# Substitutions in an antibody Fv designed against a Brevibacillus DUF3116 family protein

The target was a DUF3116 family protein from Brevibacillus.

Target sequence: MSLDYFDQIIKRLSREDLTVLEILRDRQATLAKSSMSMDKLQHESEMSRALLRKTVYRLNANYFIESEANNRNQSYFLTSYGDQALTKIKEIEGGI

Starting Fv, numbered sequentially along each chain: VH: EVQLVESGGGLVQPGGSLRLSCAASGFTFDDYDIHWVRQAPGKGLEWVGWIDPEDGRTDYADSVKGRFTISADTSKNTAYLQMNSLRAEDTAVYYCARGLFKDSYWGQGTLVTVSS VL: DIQMTQSPSSLSASVGDRVTITCRASQDISKALAWYQQKPGKAPKLLIYSASSLASGVPSRFSGSGSGTDFTLTISSLQPEDFATYYCQQSWDSPYTFGQGTKVEIK

Predicted structure:
Amino acid sequence: MSLDYFDQIIKRLSREDLTVLEILRDRQATLAKSSMSMDKLQHESEMSRALLRKTVYRLNANYFIESEANNRNQSYFLTSYGDQALTKIKEIEGGI
Amino acid sequence: EVQLVESGGGLVQPGGSLRLSCAASGFTFDDYDIHWVRQAPGKGLEWVGWIDPEDGRTDYADSVKGRFTISADTSKNTAYLQMNSLRAEDTAVYYCARGLFKDSYWGQGTLVTVSS
Amino acid sequence: DIQMTQSPSSLSASVGDRVTITCRASQDISKALAWYQQKPGKAPKLLIYSASSLASGVPSRFSGSGSGTDFTLTISSLQPEDFATYYCQQSWDSPYTFGQGTKVEIK
């Protein structure tokens, strides 16, 4: 069930995970040059820095977001997999 | 359920001090920023400041910077607004909130009246 | 600081009318805008976040649009319970400023 792996990971995404993915998509942060800083992500998500750090680490490890290479200021952008995950989980949940 | 309850409002003279409390429940307090917003009688909303309860970082509106201090006691799930050098224009209902921009939860507000 | 200017300051409308309220930011804030409803004696209630996303439990007659500096809240068919004051708030940068408000009166 290798295709099932992606579906299983998507179902495990928290509300916080989805919030970060939505912010990145809404800001069209889909390339390294348009990435969002941790400060801006904290601003928009209203999470503590510690919770946000855990959230972006988890999303990055699953390749739903990616950090800007060689950037000492941490910033992130949405991957095509993160976009697909957000779209698919919204469809599954019915979007209310 | 997420709840926020403000307390500590009352009548105070100009130049006086007052500390407001925002008691939180129904969520992990350390995980979310807490905002203070005020509304003078018959006027609009004014953002006052915020705190990250985990690391203690804050920011303030220019109108209160240097006079007001936001703090948090994570062991009590409570944020505080310490108001010093109070002026008549600080008269307002003071709200605390978790979330202004998506999942928004507000307290009922507490009235501060600054008058001689 | 980012200034938020709402228009109009007040309006009167009949039940069933389409109502439009505008909000202008003094700089580009992308989609970082929220709309609030406040009834007398109550805390504000979030209606719209990220300029156009409907908050949970908010009726579908409310909608938001805009990006950059110009934003609009629309009530497609005004109901008696929509008598309130409406505020925009930017979420782009601290301090997170509000517009001055728009009072909607139902005739």

All structures were computed, and the effects on binding are predictions that have not been checked by experiment.

## CDR-L1 beside target Arg27 and Glu44

The light-chain substitution Ser30→Glu, in CDR-L1, was predicted to weaken binding relative to the starting design. The serine had only grazed target Arg27. A glutamate might in principle pair with that arginine, but the mutant could not be placed on the target with confidence, so there was no evidence that such a pair formed. Ser30 was retained.

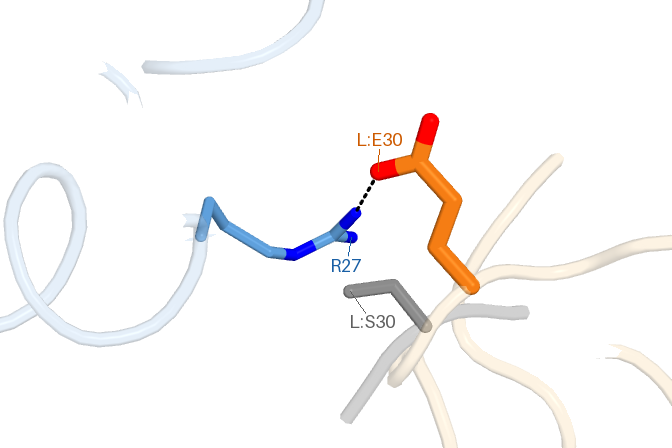
Light-chain Ser30→Glu near target Arg27, with the old side chain in gray, the new one in orange and the target in blue. Here and below, any dashes link polar atoms that lie close in one sampled model; some don't hold up in repeat predictions, and the text doesn't count them.

Light-chain Ala32→Val, in the same loop, outperformed the starting design in silico. Alanine had made marginal contact with target Arg27 and Glu44, whereas valine packed against Glu44. Its added methyl groups probably filled space that alanine had left open. Elsewhere, heavy-chain Lys102 lost a hydrogen bond to target Thr19. This mutant became the best design so far, and Val32 was carried forward.

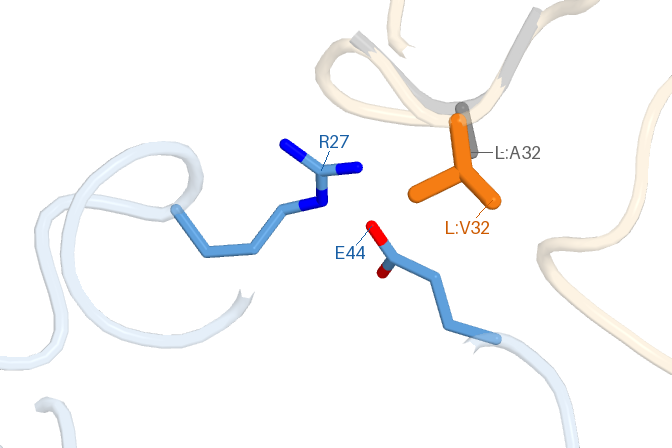
Light-chain Ala32→Val with target Arg27 and Glu44.

## CDR-H2 and CDR-H3 along the target helices and the Glu46–Ser48 loop

Heavy-chain Lys102→Asp, in CDR-H3, was predicted to weaken binding greatly compared with the Val32 design. The lysine had formed a salt bridge with target Glu22, and the mutant yielded no reliable complex. Aspartate would remove that attraction and bring a negative charge near the glutamate, a likely reason for the loss. The substitution was discarded.

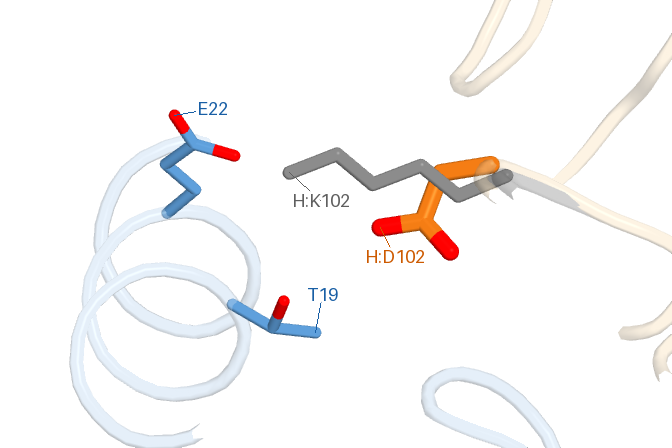
Heavy-chain Lys102→Asp, overlaid on the earlier design's pose, with target Thr19 and Glu22.

In CDR-H2, heavy-chain Arg57→Val underperformed by a wide margin in silico and was also dropped. The arginine had hydrogen-bonded to target Gln42 while lying close to the like-charged target Arg49. Valine would relieve any repulsion, but its short, nonpolar side chain cannot supply the hydrogen bond. The long polar side chain may therefore have been worth its electrostatic cost, although the mutant's binding mode was too uncertain to confirm this.

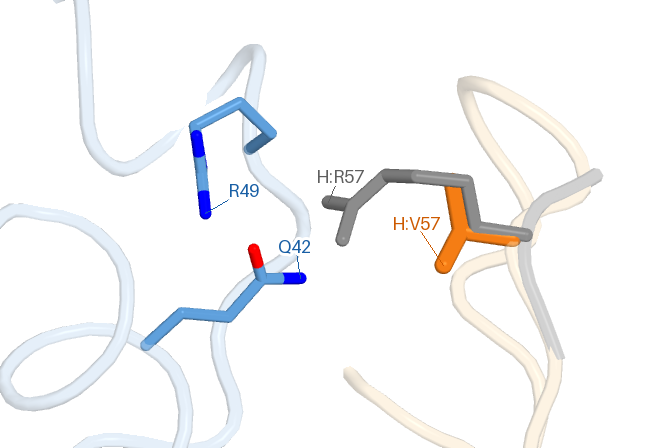
Heavy-chain Arg57→Val, superposed on the earlier design's pose, with target Gln42 and Arg49.

A large predicted weakening of binding followed heavy-chain Leu100→Tyr in CDR-H3. Leu100 had hydrogen-bonded to target Glu46 through its backbone, which tyrosine could in principle do as well, yet no dependable model of the bound mutant emerged. One possibility was that the larger, stiffer aromatic side chain did not fit the loop conformation that presented this backbone. Leucine stayed in place.

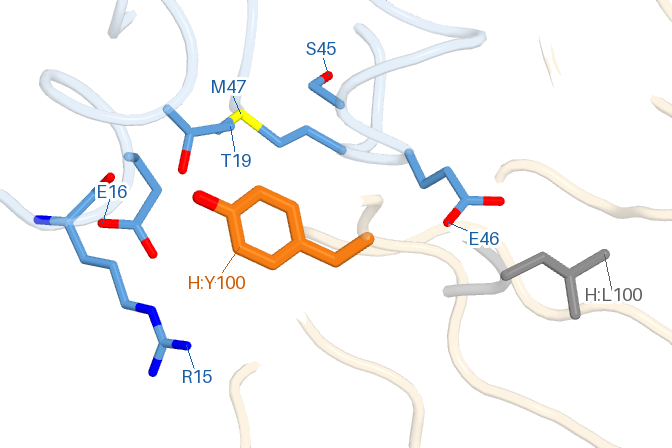
Heavy-chain Leu100→Tyr, overlaid on the earlier design's pose, with target Arg15, Glu16, Thr19, Ser45, Glu46 and Met47.

The CDR-H2 mutant heavy-chain Asp52→Pro fell far behind the best design so far in silico. The aspartate had hydrogen-bonded to target Gln42 and to the backbone of target Arg49, and had rested against target Ser48. Proline has no polar side-chain group and restricts the backbone, so either lost bonds or a distorted loop could explain why the mutant had no well-defined position on the target. It was not kept.

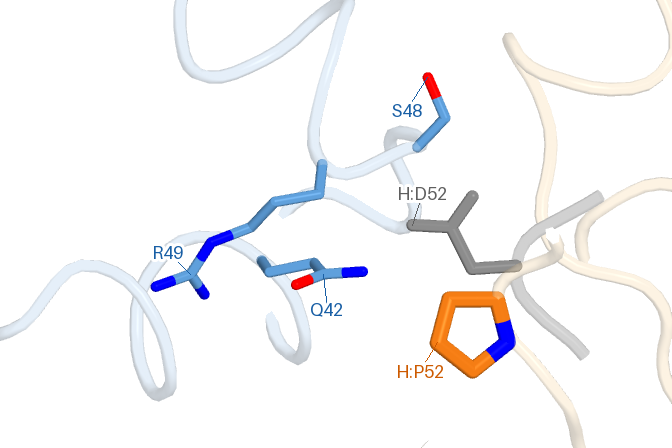
Heavy-chain Asp52→Pro with target Gln42, Ser48 and Arg49.

Heavy-chain Trp50→His, at the start of CDR-H2, was predicted to weaken binding severely and was rejected. The tryptophan had only brushed target Gln42, and the mutant complex could not be modeled reliably. So slight a contact did not explain the result. The large indole ring may have supported neighboring binder residues in a way that the smaller imidazole could not.

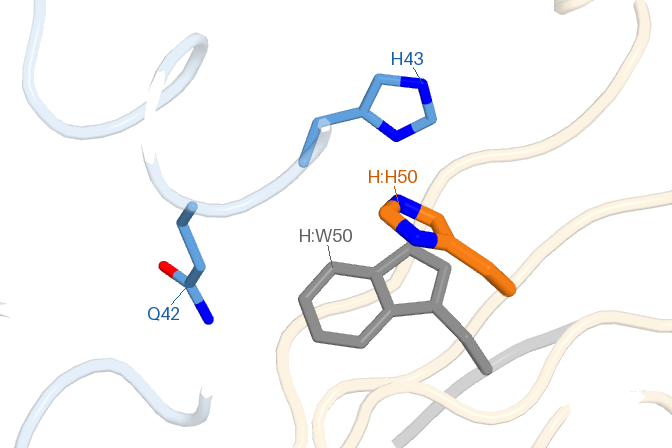
Heavy-chain Trp50→His with target Gln42 and His43.

With heavy-chain Asp103→Leu, in CDR-H3, the Fv greatly underperformed in silico. The aspartate had formed a salt bridge with target Arg15, and the mutant gave no trustworthy bound arrangement. Leucine is branched like aspartate but carries no charge, which suggested that pairing with the arginine was the important feature. Asp103 was retained.

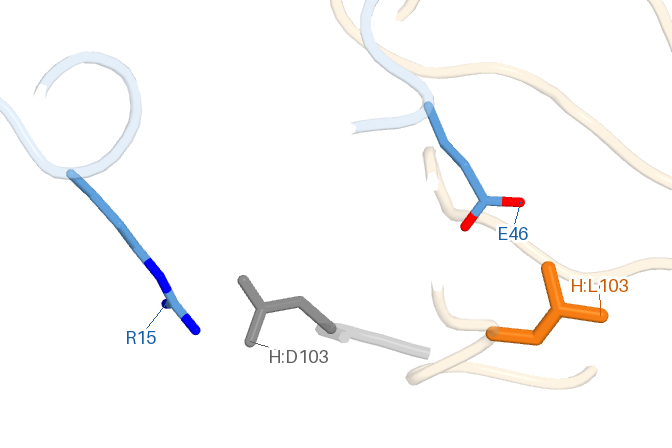
Heavy-chain Asp103→Leu, superposed on the earlier design's pose, with target Arg15 and Glu46.

Predicted binding was much weaker after heavy-chain Asp55→Gln in CDR-H2, and this mutant was set aside. The aspartate had been at the edge of contact with target Arg49, while the mutant's placement was uncertain. Because opposite charges attract without close packing, a neutral glutamine may have given up a useful pull toward that arginine. A change in the shape of the CDR-H2 turn was also possible.

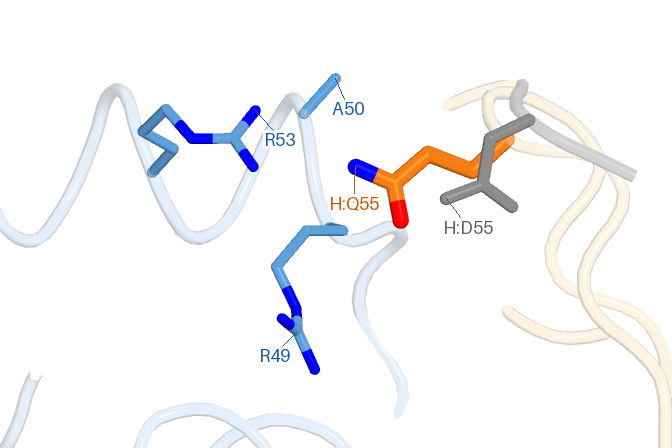
Heavy-chain Asp55→Gln, overlaid on the earlier design's pose, with target Arg49, Ala50 and Arg53.

Heavy-chain Leu100→Ala, in CDR-H3, underperformed in silico, though less severely than tyrosine had at this position. Alanine preserved the backbone hydrogen bond to target Glu46, and the adjacent heavy-chain Phe101 gained packing against target Thr19 and Ile23, so the contacts did not account for the decline. With both a smaller and a larger residue faring worse, leucine appeared to be a suitable size for the loop, and it was kept.

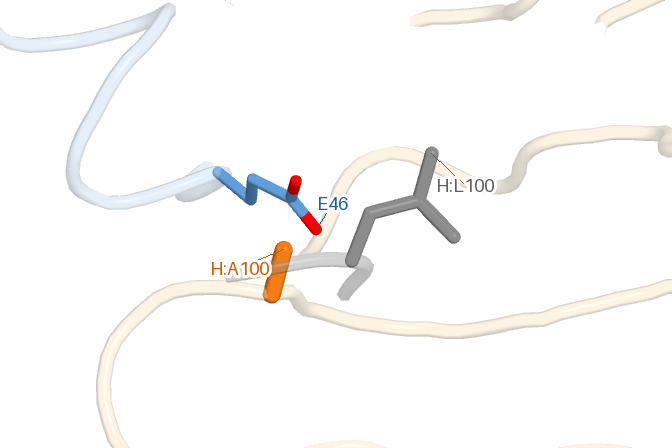
Heavy-chain Leu100→Ala with target Glu46.

At the preceding CDR-H3 position, heavy-chain Gly99→Phe was predicted to weaken binding sharply. The glycine had lain just within reach of target Glu46, and no credible complex was obtained with phenylalanine. A bulky ring might have crowded the space around Glu46, or the loop might have needed the backbone freedom of glycine. The substitution was not carried forward.

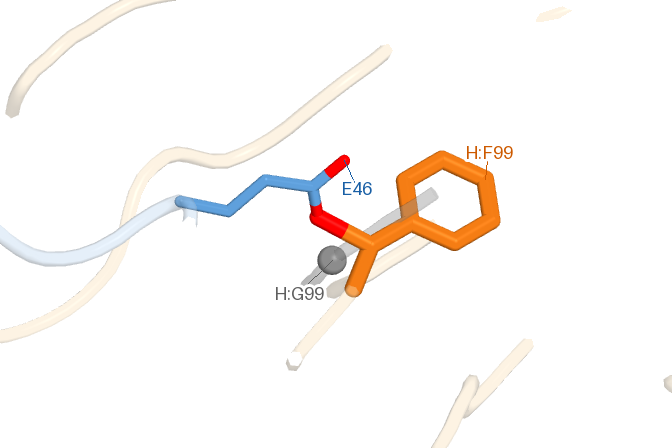
Heavy-chain Gly99→Phe with target Glu46.

Heavy-chain Glu54→Ile, in CDR-H2, underperformed heavily in silico. The glutamate had packed against target Ala50, a contact that a hydrophobic residue might seem able to replace, but the mutant's pose remained unresolved. The acidic group may have suited the start of this target helix, where Arg49 and exposed backbone amides would favor a negative charge. The best design so far still differed from the start only by light-chain Val32.

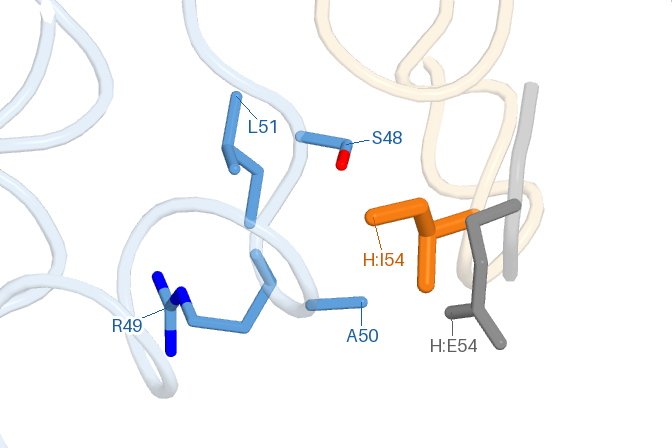
Heavy-chain Glu54→Ile, superposed on the earlier design's pose, with target Ser48, Arg49, Ala50 and Leu51.

## CDR-L3 and CDR-H1 around target Lys40 to Glu46

Light-chain Trp92→Tyr, in CDR-L3, was predicted to strengthen binding. The tryptophan had packed against target Lys40, with backbone hydrogen bonds to target Lys40 and His43. Tyrosine kept the packing and the bond to Lys40 but lost the bond to His43, which instead gained a hydrogen bond from light-chain Tyr96. The smaller aromatic ring may have let the loop settle more favorably. This mutant, carrying Val32 and Tyr92, became the best design so far.

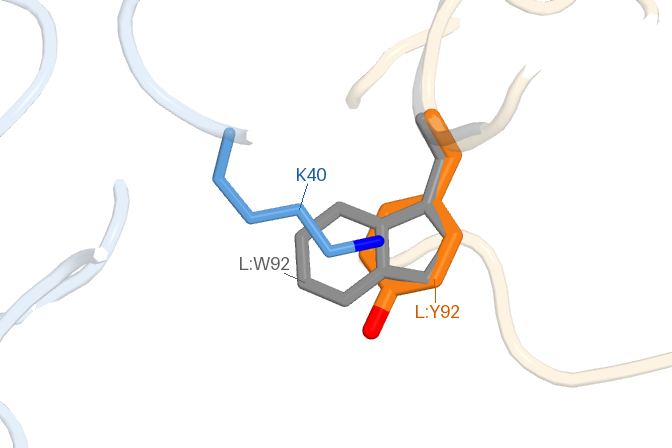
Light-chain Trp92→Tyr with target Lys40.

Heavy-chain Asp33→Arg, in CDR-H1, outperformed that design by a wide margin in silico. The aspartate had hydrogen-bonded to target Gln42 and shared a backbone-to-backbone hydrogen bond with target Glu46. Arginine kept the backbone bond, packed against Glu46 and hydrogen-bonded to target His43 in place of Gln42. A long, positive side chain plausibly suited the surroundings of Glu46 better than a short, negative one.

The Fv also shifted on the target. Heavy-chain His35 gained a hydrogen bond to target Glu46, and heavy-chain Glu54 came to rest against target Ser48 and bonded to the backbone of target Arg49. In exchange, heavy-chain Asp30 lost its backbone bond to target Ser48, heavy-chain Tyr32 its packing against target Met47, and heavy-chain Asp52 its bond to target Gln42. The benefit may thus have reflected the whole rearrangement as well as the arginine's own contacts. Arg33 joined the two light-chain substitutions in the best design so far.

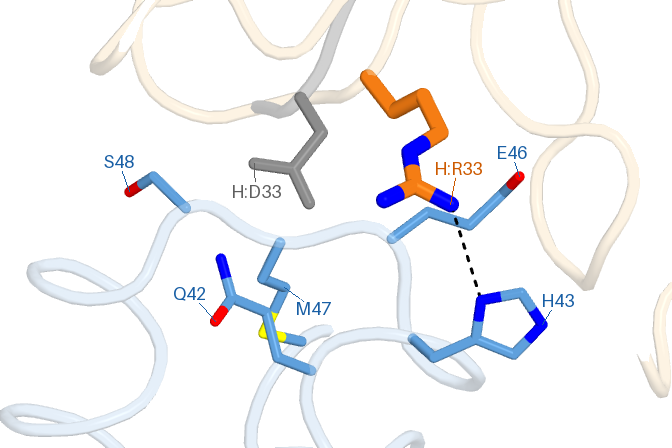
Heavy-chain Asp33→Arg with target Gln42, His43, Glu46, Met47 and Ser48.

## CDR-L2 and CDR-L3 facing target Asp26 and His43

In CDR-L2, light-chain Ser50→Asn was predicted to weaken binding. Serine had hydrogen-bonded to target Asp26, and asparagine kept that bond while adding packing against the same residue. However, light-chain Tyr96 lost the hydrogen bond that it had by then formed with target Glu46. The larger side chain may have gained local contact at the expense of the fit elsewhere. Ser50 was retained.

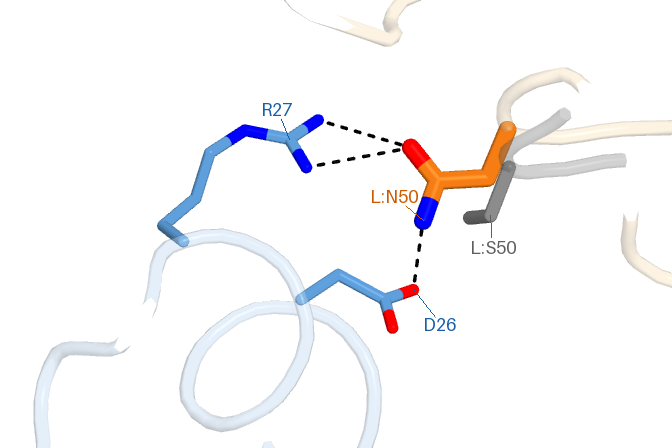
Light-chain Ser50→Asn with target Asp26 and Arg27.

The CDR-L3 mutant light-chain Ser94→His greatly underperformed in silico and was discarded. Serine had scarcely reached target His43, whereas histidine packed against it, and the hydrogen bond from heavy-chain Arg33 to His43 disappeared. Heavy-chain Asp52 regained its bond to target Gln42 and its packing against target Ser48, and heavy-chain Glu54 again lay against target Ala50. These contacts resembled the earlier arrangement, suggesting that extra bulk beside His43 partly undid the fit obtained with Arg33.

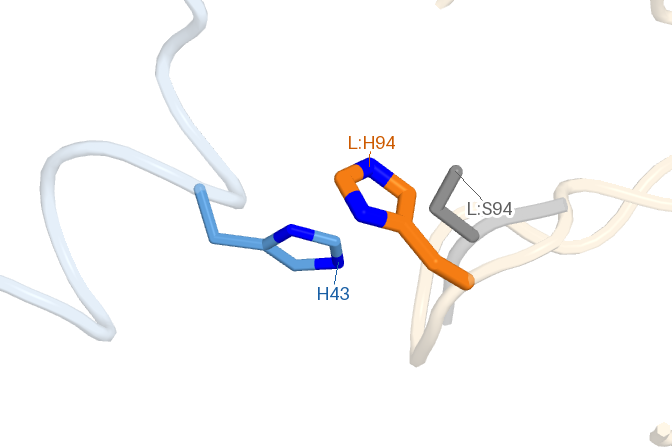
Light-chain Ser94→His with target His43.

Weaker binding was predicted for light-chain Tyr96→Arg, also in CDR-L3. The tyrosine had packed against target His43 and hydrogen-bonded to target Glu46. Arginine bonded to the backbone and side chain of His43 and formed a salt bridge with Glu46. Meanwhile, heavy-chain Arg33 moved its packing from target Glu46 to Gln42, and heavy-chain Glu54 lost its bonds to the backbone of target Arg49 and Ala50. Heavy-chain Tyr32 recovered its packing against target Met47, and heavy-chain Asp52 its bond to target Gln42. A second arginine may have competed with Arg33 for the same site, offsetting the new salt bridge. Tyr96 was kept.

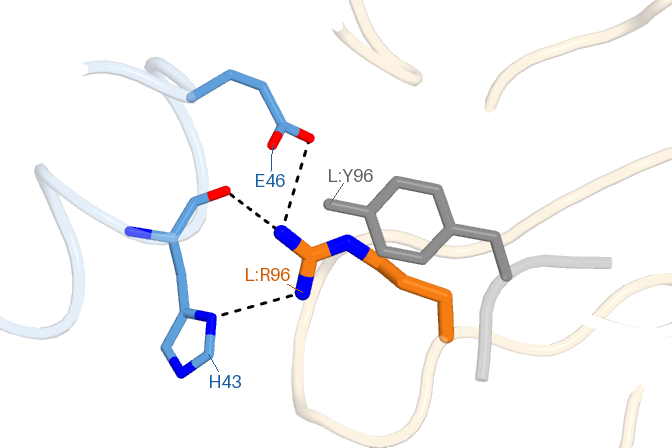
Light-chain Tyr96→Arg with target His43 and Glu46.

## The interface as a whole

The best design overall combined light-chain Ala32→Val + light-chain Trp92→Tyr + heavy-chain Asp33→Arg. It far outperformed the starting design in silico, and its interface was predicted with confidence.

Final Fv: VH: EVQLVESGGGLVQPGGSLRLSCAASGFTFDDYRIHWVRQAPGKGLEWVGWIDPEDGRTDYADSVKGRFTISADTSKNTAYLQMNSLRAEDTAVYYCARGLFKDSYWGQGTLVTVSS VL: DIQMTQSPSSLSASVGDRVTITCRASQDISKVLAWYQQKPGKAPKLLIYSASSLASGVPSRFSGSGSGTDFTLTISSLQPEDFATYYCQQSYDSPYTFGQGTKVEIK

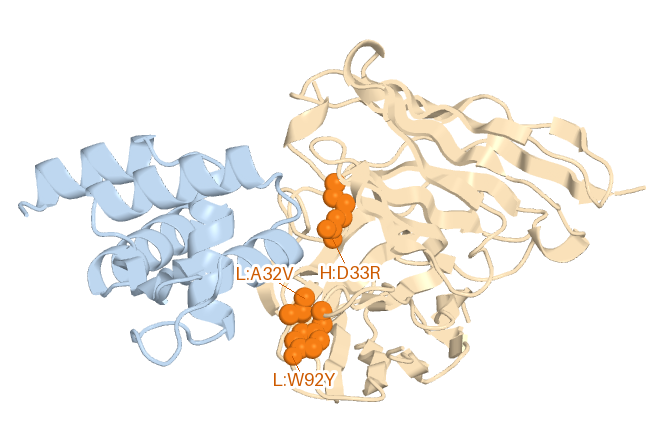
The whole final complex, with the target in pale blue, the binder in pale orange and the side chains that differ from the start as orange spheres.

The predictions favored a binder centered on target His43 and Glu46. Heavy-chain position 33 did far better with a long, positive arginine than with aspartate, and light-chain position 96 preferred an aromatic tyrosine to arginine. Each engaged both target residues. Heavy-chain His35 and the backbone of heavy-chain Leu100 also bonded to Glu46, while the backbones of light-chain Ser91 and Tyr92 bonded to His43 in the final model. Nearby, valine was favored over alanine at light-chain position 32, and tyrosine over tryptophan at light-chain position 92.

Around this center, the models favored complementary charges, with heavy-chain Lys102 opposite target Glu22 and heavy-chain Asp103 opposite target Arg15. They also favored keeping acidic side chains at heavy-chain positions 52, 54 and 55, near target Ser48 to Ala50, together with heavy-chain Trp50 and Arg57. A small hydrogen-bonding serine at light-chain position 50 suited target Asp26. Heavy-chain Tyr32 and Phe101 and light-chain Tyr49 supplied aromatic packing against the target helices, but were never varied.

The predictions argued against removing or reversing those charges, adding bulk at heavy-chain Gly99 or light-chain Ser94, and making heavy-chain Leu100 much larger or smaller. Glutamate at light-chain position 30 and a second arginine beside target Glu46 were also disfavored. Added local contact did not improve predicted binding when it came with disruption of the network around target His43 and Glu46.